Substitutions in a minibinder against a DUF2203 domain protein

The surface covered by the binder combines loops near the N-terminus of the target with neighboring helices, and it mixes hydrophobic and charged side chains. The target is a DUF2203 domain-containing protein from a Halobacteriovoraceae bacterium, possibly a single domain of it, and the binder is a helical design of 94 residues. All structures and binding effects here come from computation, not from measurement.

Target sequence: MSNEAEVKTLNIFKIDENRSFTESEAYNLVNMLHIVTTKAKNKINSYSGQTQFHSRNPKEAEIYQAKLNEEIQKWSEKTRRLGAIPLSLYKVKIMAKEGGFFTWEFPSSELEWRP

Starting binder: EEEEEEESEERKEIVKIILELIQELFLNGNIRLLRRLKRIVRKAIKRYMKNINVDDDDEVDFIADLFWLYQAISIAIEILEEEEEEEEEEEEED

Co-folded model of the target and the binder:
């Protein structure tokens, strides 16, 4: 009895590693990913442009490169918190409950299922 | 600046309270209240997404946390439903 309760409790908080989605849930996830990725893309583009603008000023370019890397990391962390797996910047894998996985790439509104 | 930090702390506290409620309902096997909580969280997600300021990191983070909670509730329900099916099969063997 107590061992089953401990396993039940641990299972709810350990499921992040094996999280899977129905097609309907995956489209809801894409809606949220679109919001998160739009914001990240705006900041990343801005910092990337500043890095390039300061290419002859190593200290200034380094500052904007660090901000760029931080935004990429934030996007990756938020994407994982939502349950998707980043494949590359703005592209993710979403494990499918029925098997296989979906892929999504910003700014698409569509999922591609790989059974 | 102080008002923004207070709103961010309130959002984080709300997420913490909902997570603790999910855990309590899961431990008690209360599928009915988990389903109700799932509907409440879904409605909250839709409301906040409709009015979201995409330039506000705290608002985006809050919606991401709510979606995570929504999925956690779904997983909790799935586990409890699977346990009920296993118990029914054991009773049939007796």
């Amino acid at each position: 009895m107590s061992n089953e309760a401990e396993v039940k409790t641990l299972n709810i908080f350990k499921i992040d590693e094996n999280r899977s989605f129905t097609e309907s849930e995956a489209y809801n996830l894409v809606n949220m990913l679109h919001i998160v990725t739009t914001k990240a893309k705006n900041k990343i583009n801005s910092y990337s442009g500043q890095t390039q603008f300061h290419s002859r000023n190593p200290k200034e370019a380094e500052i904007y490169q660090a901000k760029l890397n931080e935004e990429i990391q934030k996007w990756s962390e938020k994407t994982r918190r939502l349950g998707a797996i980043p494949l590359s910047l703005y592209k993710v894998k979403i494990m499918a409950k029925e098997g296989g996985f979906f892929t999504w790439e910003f700014p698409s509104s569509e999922l591609e299922w790989r059974p | 600046e102080e008002e923004e930090e207070e709103e961010s702390e309130e959002r984080k506290e709300i997420v913490k309270i909902i997570l603790e409620l999910i855990q309590e309902l899961f431990l008690n096997g209360n599928i009915r209240l988990l389903r109700r909580l799932k509907r409440i969280v879904r409605k909250a997600i839709k409301r906040y997404m409709k009015n979201i300021n995409v330039d506000d990191d705290d608002e985006v983070d809050f919606i991401a946390d709510l979606f995570w909670l929504y999925q956690a509730i779904s997983i909790a329900i799935e586990i409890l439903e699977e346990e009920e099916e296993e118990e029914e099969e054991e009773e049939e063997e007796d």

Each step alters the current lead, the best design so far, and is compared with it. Substituted residues always belong to the binder.

Step 1. Tyrosine in place of Asp61, phenylalanine in place of Gln71 and leucine in place of Ile75, all in helix 3, give a poorer predicted binder. Neither this variant nor the starting design can be placed reliably on the target, so contacts offer no explanation.

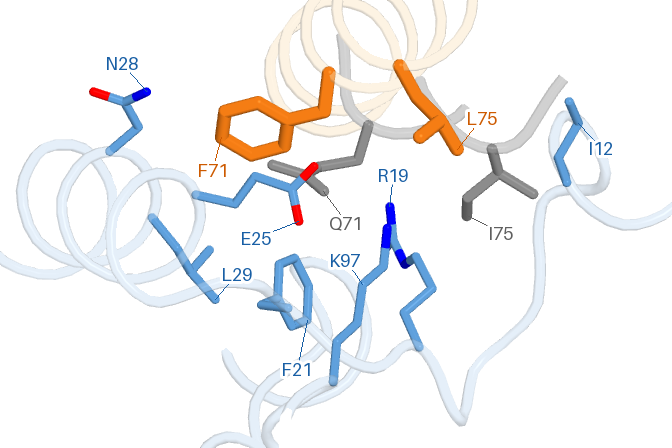
Phe71 and Leu75 near target Arg19, Phe21 and Leu29, with old side chains gray, new ones orange and target residues blue. The close-ups each come from a single predicted structure, whose polar contacts are dashed; a bond that most other predictions lack is treated as absent in the text.

Step 2. With threonine in place of Ser74 in helix 3, the modelled interface improves greatly. A defined binding mode emerges, with Thr74 resting against target Arg19. The added methyl group may supply nonpolar contact with the arginine's long side chain. This variant becomes the current lead.

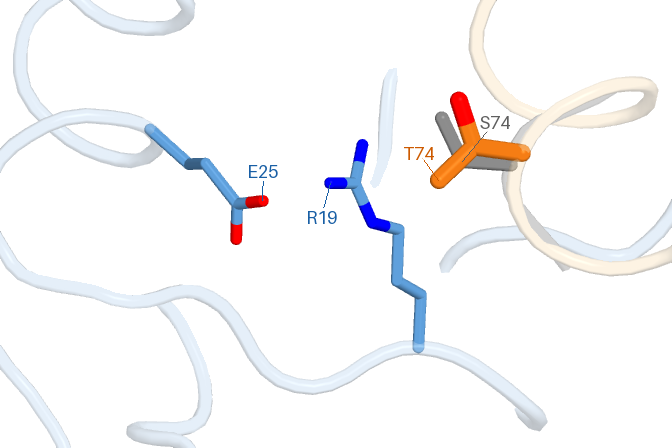
Threonine in place of Ser74, with target Arg19 and Glu25.

Step 3. Glutamate in place of both Asp57 and Ala72, with histidine in place of Asp65, all in helix 3, is computed to be highly unfavorable. No reliable placement remains. In the lead, Asp57 forms salt bridges with target Lys39 and Lys43, Asp65 pairs with target Arg81, and Ala72 touches target Phe13. Disturbed charge pairs or an acid beside the aromatic ring could be responsible.

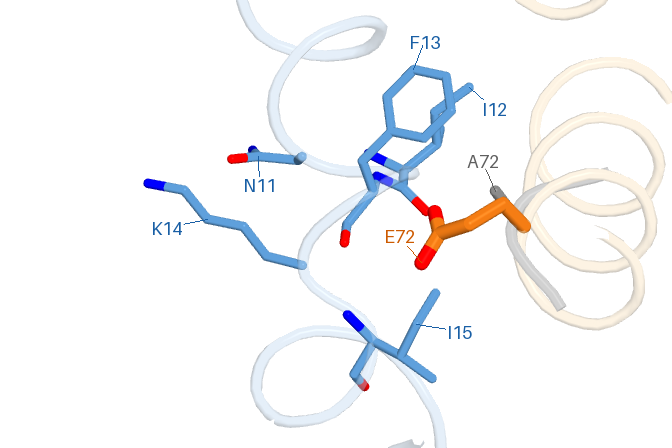
Glutamate in place of Ala72, overlaid on the lead's pose near target Ile12, Phe13 and Ile15.

Step 4. Glutamate in place of Trp68 in helix 3 yields a poorer predicted binder. The tryptophan lies against target Phe13, Ile15 and Arg81 and hydrogen-bonds to the Phe13 backbone. Glutamate instead pairs with target Arg19 and Arg81, but comes close to the like-charged Asp16. The binder shifts, and its Asp57 loses its salt bridges. The new charge pairs apparently cannot replace a broad aromatic surface.

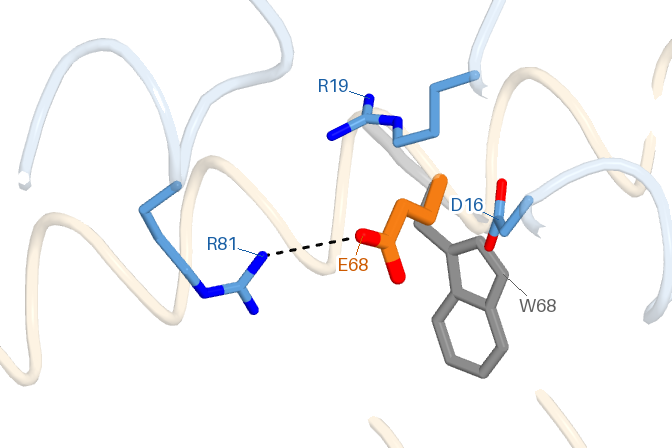
Glutamate in place of Trp68 near target Asp16, Arg19 and Arg81, with the old binder overlaid on the new pose.

Step 5. Glutamine in place of Phe26 in helix 1, with glutamate in place of Asp57 and leucine in place of Ile63 in helix 3, makes the modelled interface deteriorate sharply. The binding mode becomes uncertain. Previously Phe26 covers target Lys8, Thr9 and Ile12, Ile63 meets target Met32, and Asp57 engages the lysines. Glu57 also appears in step 3, but is never tested alone.

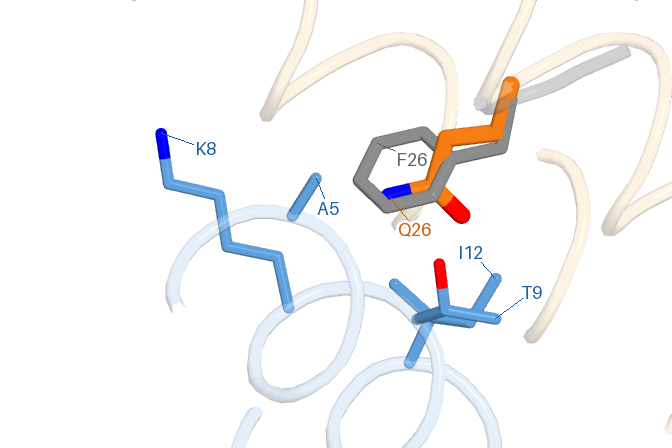
Glutamine in place of Phe26, overlaid on the lead's pose near target Lys8, Thr9 and Ile12.

Step 6. Valine in place of Phe26, arginine in place of Met49 in helix 2 and serine in place of Thr74 produce a much poorer predicted binder. Val26 keeps only target Ile12, Arg49 reaches target Asn31 as well as Ile35, and Ser74 loses its hold on target Arg19. Given step 2, the return to serine probably contributes.

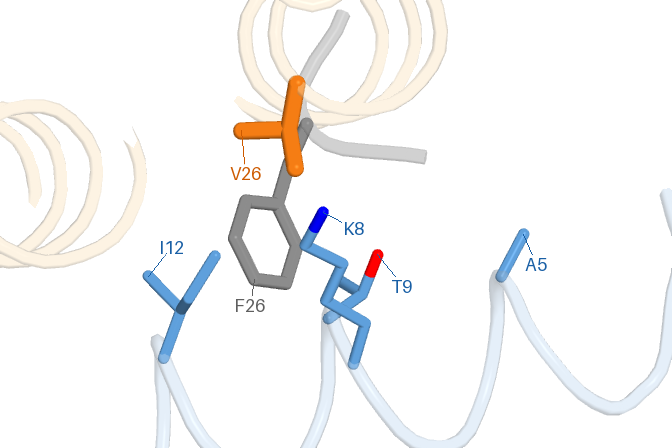
Valine in place of Phe26, with target Lys8, Thr9 and Ile12.

Step 7. Phenylalanine in place of Arg42 in helix 2 is computed to be strongly unfavorable. The variant has no dependable placement, although Arg42 makes no consistent contact with the target. The contacts do not explain this result.

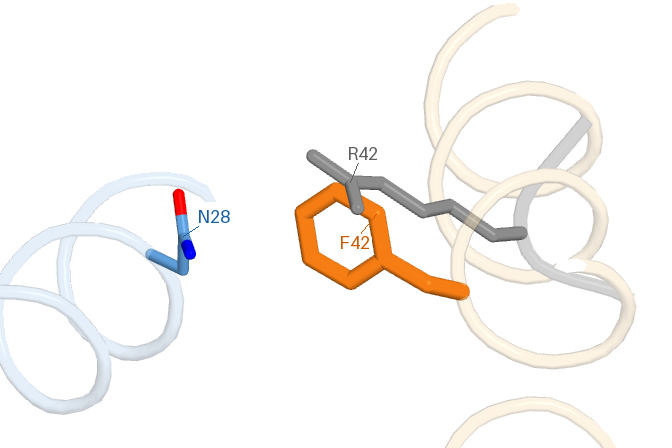
Phenylalanine in place of Arg42, with target Asn28.

Step 8. With tryptophan in place of loop residue Asp55, plus phenylalanine in place of Trp68 and aspartate in place of Glu78 in helix 3, the modelled interface deteriorates severely. Its geometry is no longer defined. In the lead, the Asp55 backbone hydrogen-bonds to target Lys39, and Glu78 pairs with target Lys97. Phenylalanine lacks the ring NH that tryptophan can offer the target's Phe13 backbone, one of several possible causes.

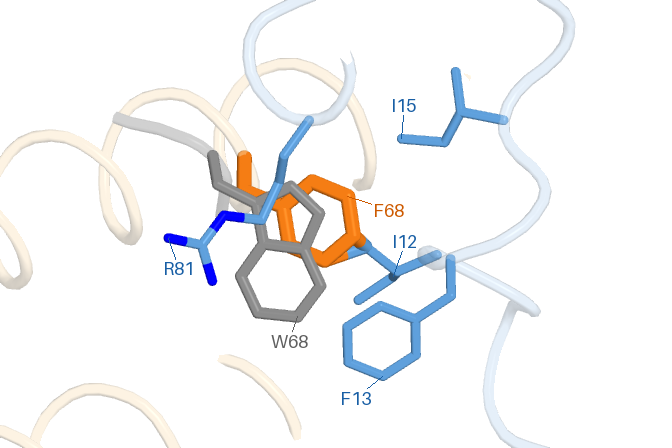
Phenylalanine in place of Trp68, with target Phe13, Ile15 and Arg81.

Step 9. Valine in place of Ala64 in helix 3 leaves the modelled interface about as good as before. Alanine only grazes target Met32 and Leu82, whereas valine sits against Lys78 and Leu82. Binder Leu69 meanwhile loses target Phe13. There seems to be room for the larger side chain, but the lead keeps alanine.

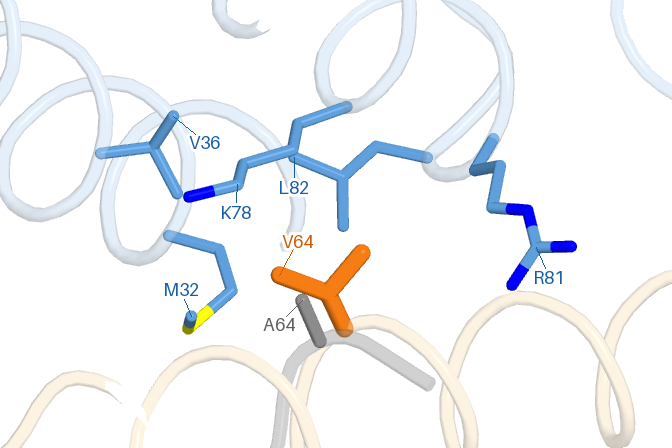
Valine in place of Ala64, with target Met32, Lys78 and Leu82.

Step 10. Lysine in place of Ala72 is computed to be unfavorable. Lysine keeps the contact with target Phe13, hydrogen-bonds to the Ile12 backbone and forms a salt bridge with Asp16. However, binder Trp68 loses its hydrogen bond to target Phe13, and Leu69 loses contact with that residue. In this background the losses may outweigh the gains.

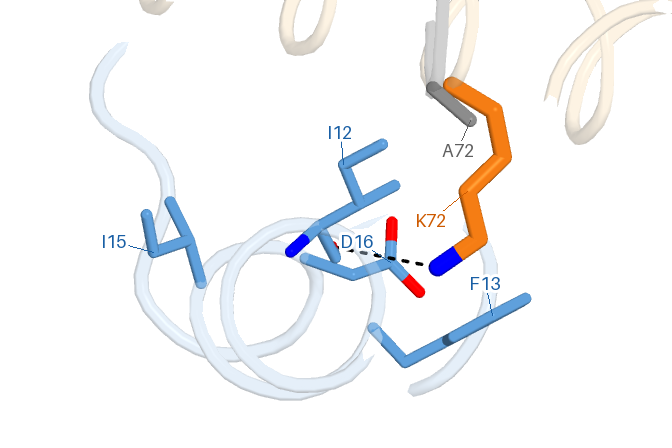
Lysine in place of Ala72, with target Ile12, Phe13 and Asp16.

Step 11. Lysine in place of Gln23 and valine in place of Phe26, both in helix 1, with glutamate in place of Trp68, make a far poorer predicted binder. The binder moves, and positions 22, 23 and 68 all lose target Phe13, while Val26 touches only target Lys8. As in step 4, salt bridges from Glu68 to the target arginines do not appear to compensate.

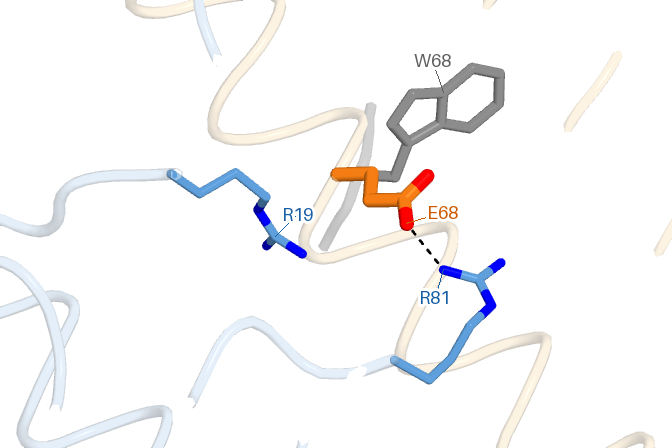
Glutamate in place of Trp68 near target Arg19 and Arg81, with the old binder overlaid on the new pose.

Step 12. Lysine in place of Leu19 in helix 1, asparagine in place of Gln71 and threonine in place of Ala72 give a better predicted binder. Lys19 still touches target Phe13, and Thr72 covers both Ile12 and Phe13. The shorter Asn71 gives up target Ile15 and Phe21, but keeps hydrogen bonds to Arg19 and the Leu82 backbone and adds one to the Arg81 backbone. Binder Gln23 now bonds to the backbone of target Leu10 and Ile12. These polar contacts may underlie the gain, though no substitution is isolated. All three enter the current lead.

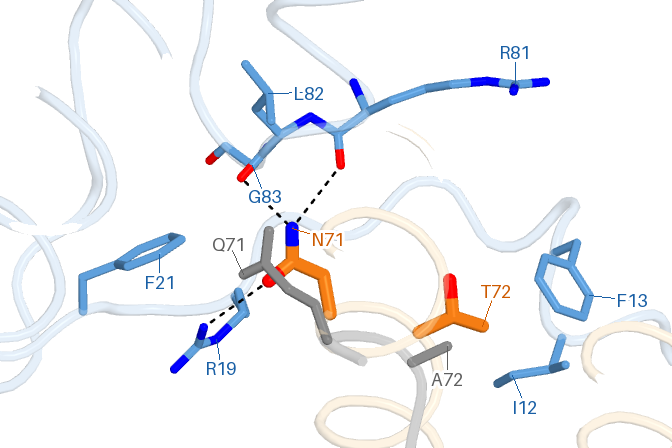
Asn71 and Thr72 in place of glutamine and alanine, with target Phe13, Arg19, Arg81 and Leu82.

Step 13. With glutamate in place of Met49, the modelled interface deteriorates greatly. Methionine lies against target Met32. Glutamate instead hydrogen-bonds to the Met32 backbone and touches Ile35, and the binder shifts, pulling its Ile52 and Val54 off target Ile35. A charge probably suits this hydrophobic patch poorly, which would also fit Arg49 in step 6.

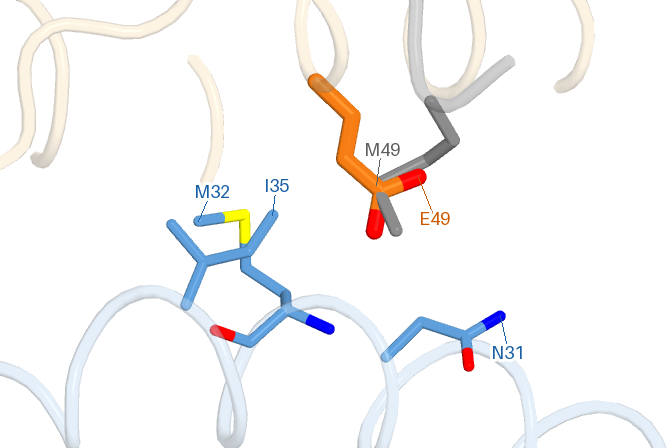
Glutamate in place of Met49, with target Asn31, Met32 and Ile35.

Step 14. Glutamine in place of Phe26, tyrosine in place of loop residue Val54 and leucine in place of Val60 in helix 3 are computed to be roughly neutral. Position 26 lets go of target Leu10 and Ile12, Tyr54 retains Ile35, and Leu60 keeps Lys39 but loses Ile35. A new salt bridge from binder Asp61 to target Arg81 may offset the losses. Phe26 thus seems replaceable in this combination, and the lead is unchanged.

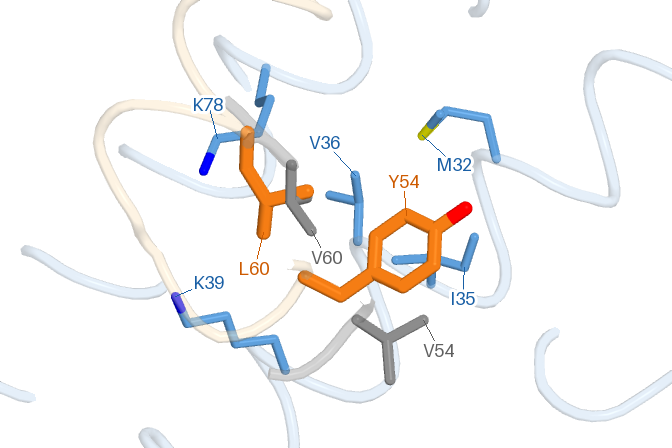
Tyr54 and Leu60 in place of valines, with target Ile35 and Lys39.

Step 15. Valine in place of both Asn71 and Ala76, with leucine in place of Ile75, all in helix 3, results in a much poorer predicted binder. It cannot be positioned reliably. In the lead, Ile75 touches target Glu17 and Ala76 touches target Ile12. Valine cannot form the side-chain hydrogen bonds of Asn71, a plausible but unisolated cause.

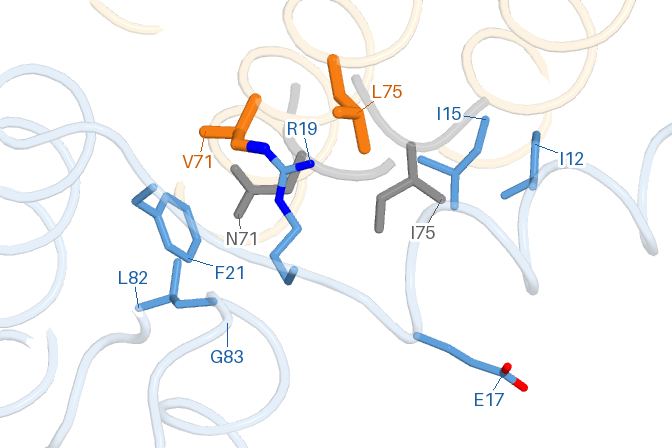
Val71 and Leu75 in place of asparagine and isoleucine, with target Glu17, Arg19 and Leu82.

Step 16. With valine in place of Ala64, lysine in place of Thr72 and methionine in place of Ile79, all in helix 3, the modelled interface improves. Val64 fits against target Lys78, Arg81 and Leu82. Lys72 keeps target Ile12 and Phe13 and adds hydrogen bonds to the backbone of Ile12 and Ile15. Met79 settles on target Ile15, which isoleucine only brushes. Alone in an earlier lead, Val64 is neutral and Lys72 unfavorable, so the gain may reflect Met79, the combination or the changed background. All three are carried forward.

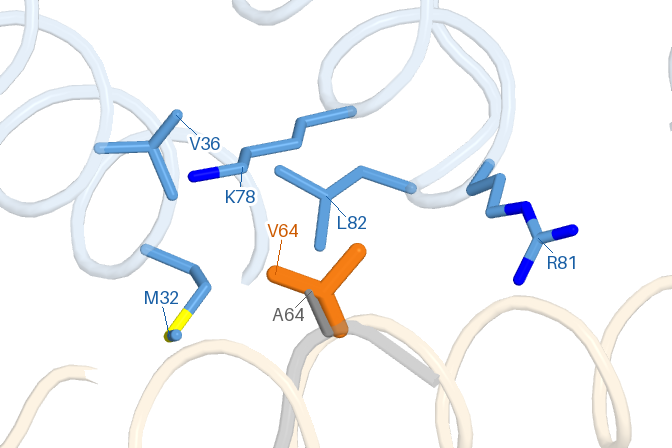
Valine in place of Ala64, with target Lys78, Arg81 and Leu82.

Step 17. Threonine in place of Asp55, with glutamate in place of Leu69 and glutamine in place of Ile75 in helix 3, is computed to be very unfavorable. The binding mode is again unresolved. Asp55 only skims target Lys39, but Leu69 rests on target Phe13 and Ile75 on Glu17 and Arg19. Turning these nonpolar side chains polar may be the main cost.

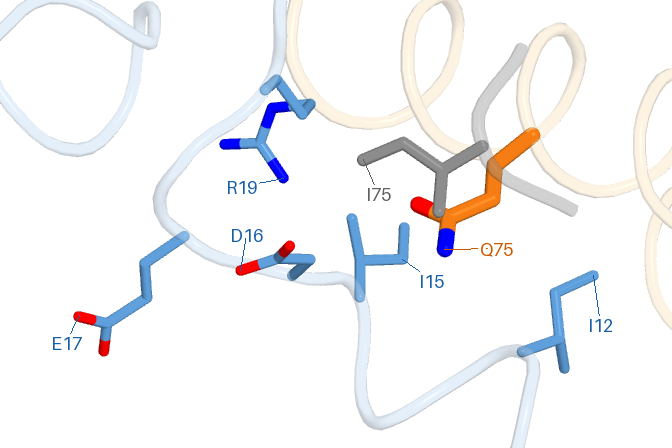
Glutamine in place of Ile75, with target Ile15, Glu17 and Arg19.

Step 18. Tyrosine in place of Asn71 makes a far poorer predicted binder. The ring touches target Arg19 but forms none of asparagine's hydrogen bonds, and binder Trp68 loses its backbone bond to target Arg81. This site seems to need an amide, consistent with the variants carrying phenylalanine or valine there.

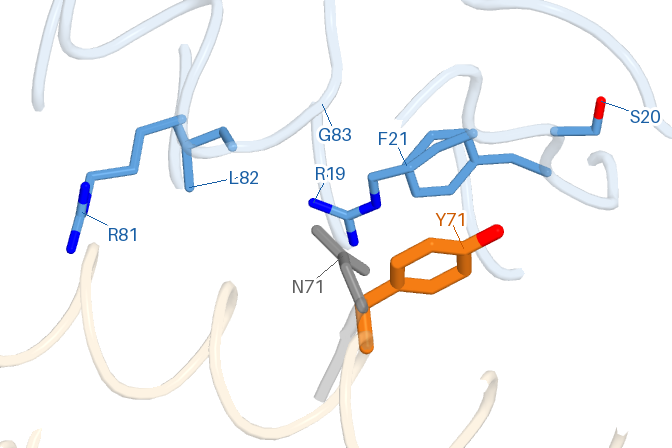
Tyrosine in place of Asn71, with target Arg19, Arg81 and Leu82.

The best design is that of step 16, a far better predicted binder than the start, with a confidently modelled interface. It differs from the start by Lys19, Val64, Asn71, Lys72, Thr74 and Met79.

Final binder: EEEEEEESEERKEIVKIIKELIQELFLNGNIRLLRRLKRIVRKAIKRYMKNINVDDDDEVDFIVDLFWLYNKITIAIEMLEEEEEEEEEEEEED

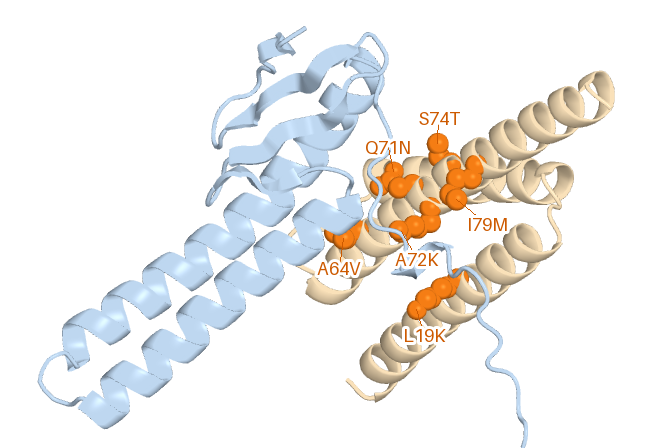
The final complex, with the target pale blue, the binder pale orange and side chains that differ from the start as orange spheres.

The predictions favor an interface carried mainly by binder helix 3. Single substitutions support threonine at 74 against target Arg19, an amide at 71 bonding to target Arg19 and the backbone around Leu82, tryptophan at 68 against target Phe13 and Arg81, and methionine at 49 in helix 2 beside target Met32. Less directly, they favor nonpolar side chains at binder positions 63, 69 and 75, and aspartates at 57 and 65 facing target Lys39, Lys43 and Arg81. Lysine at 72 depends on its context. The predictions disfavor glutamate at 49 or 68, tyrosine at 71 and phenylalanine at 42, and they warn against gaining salt bridges at the expense of contacts with target Phe13.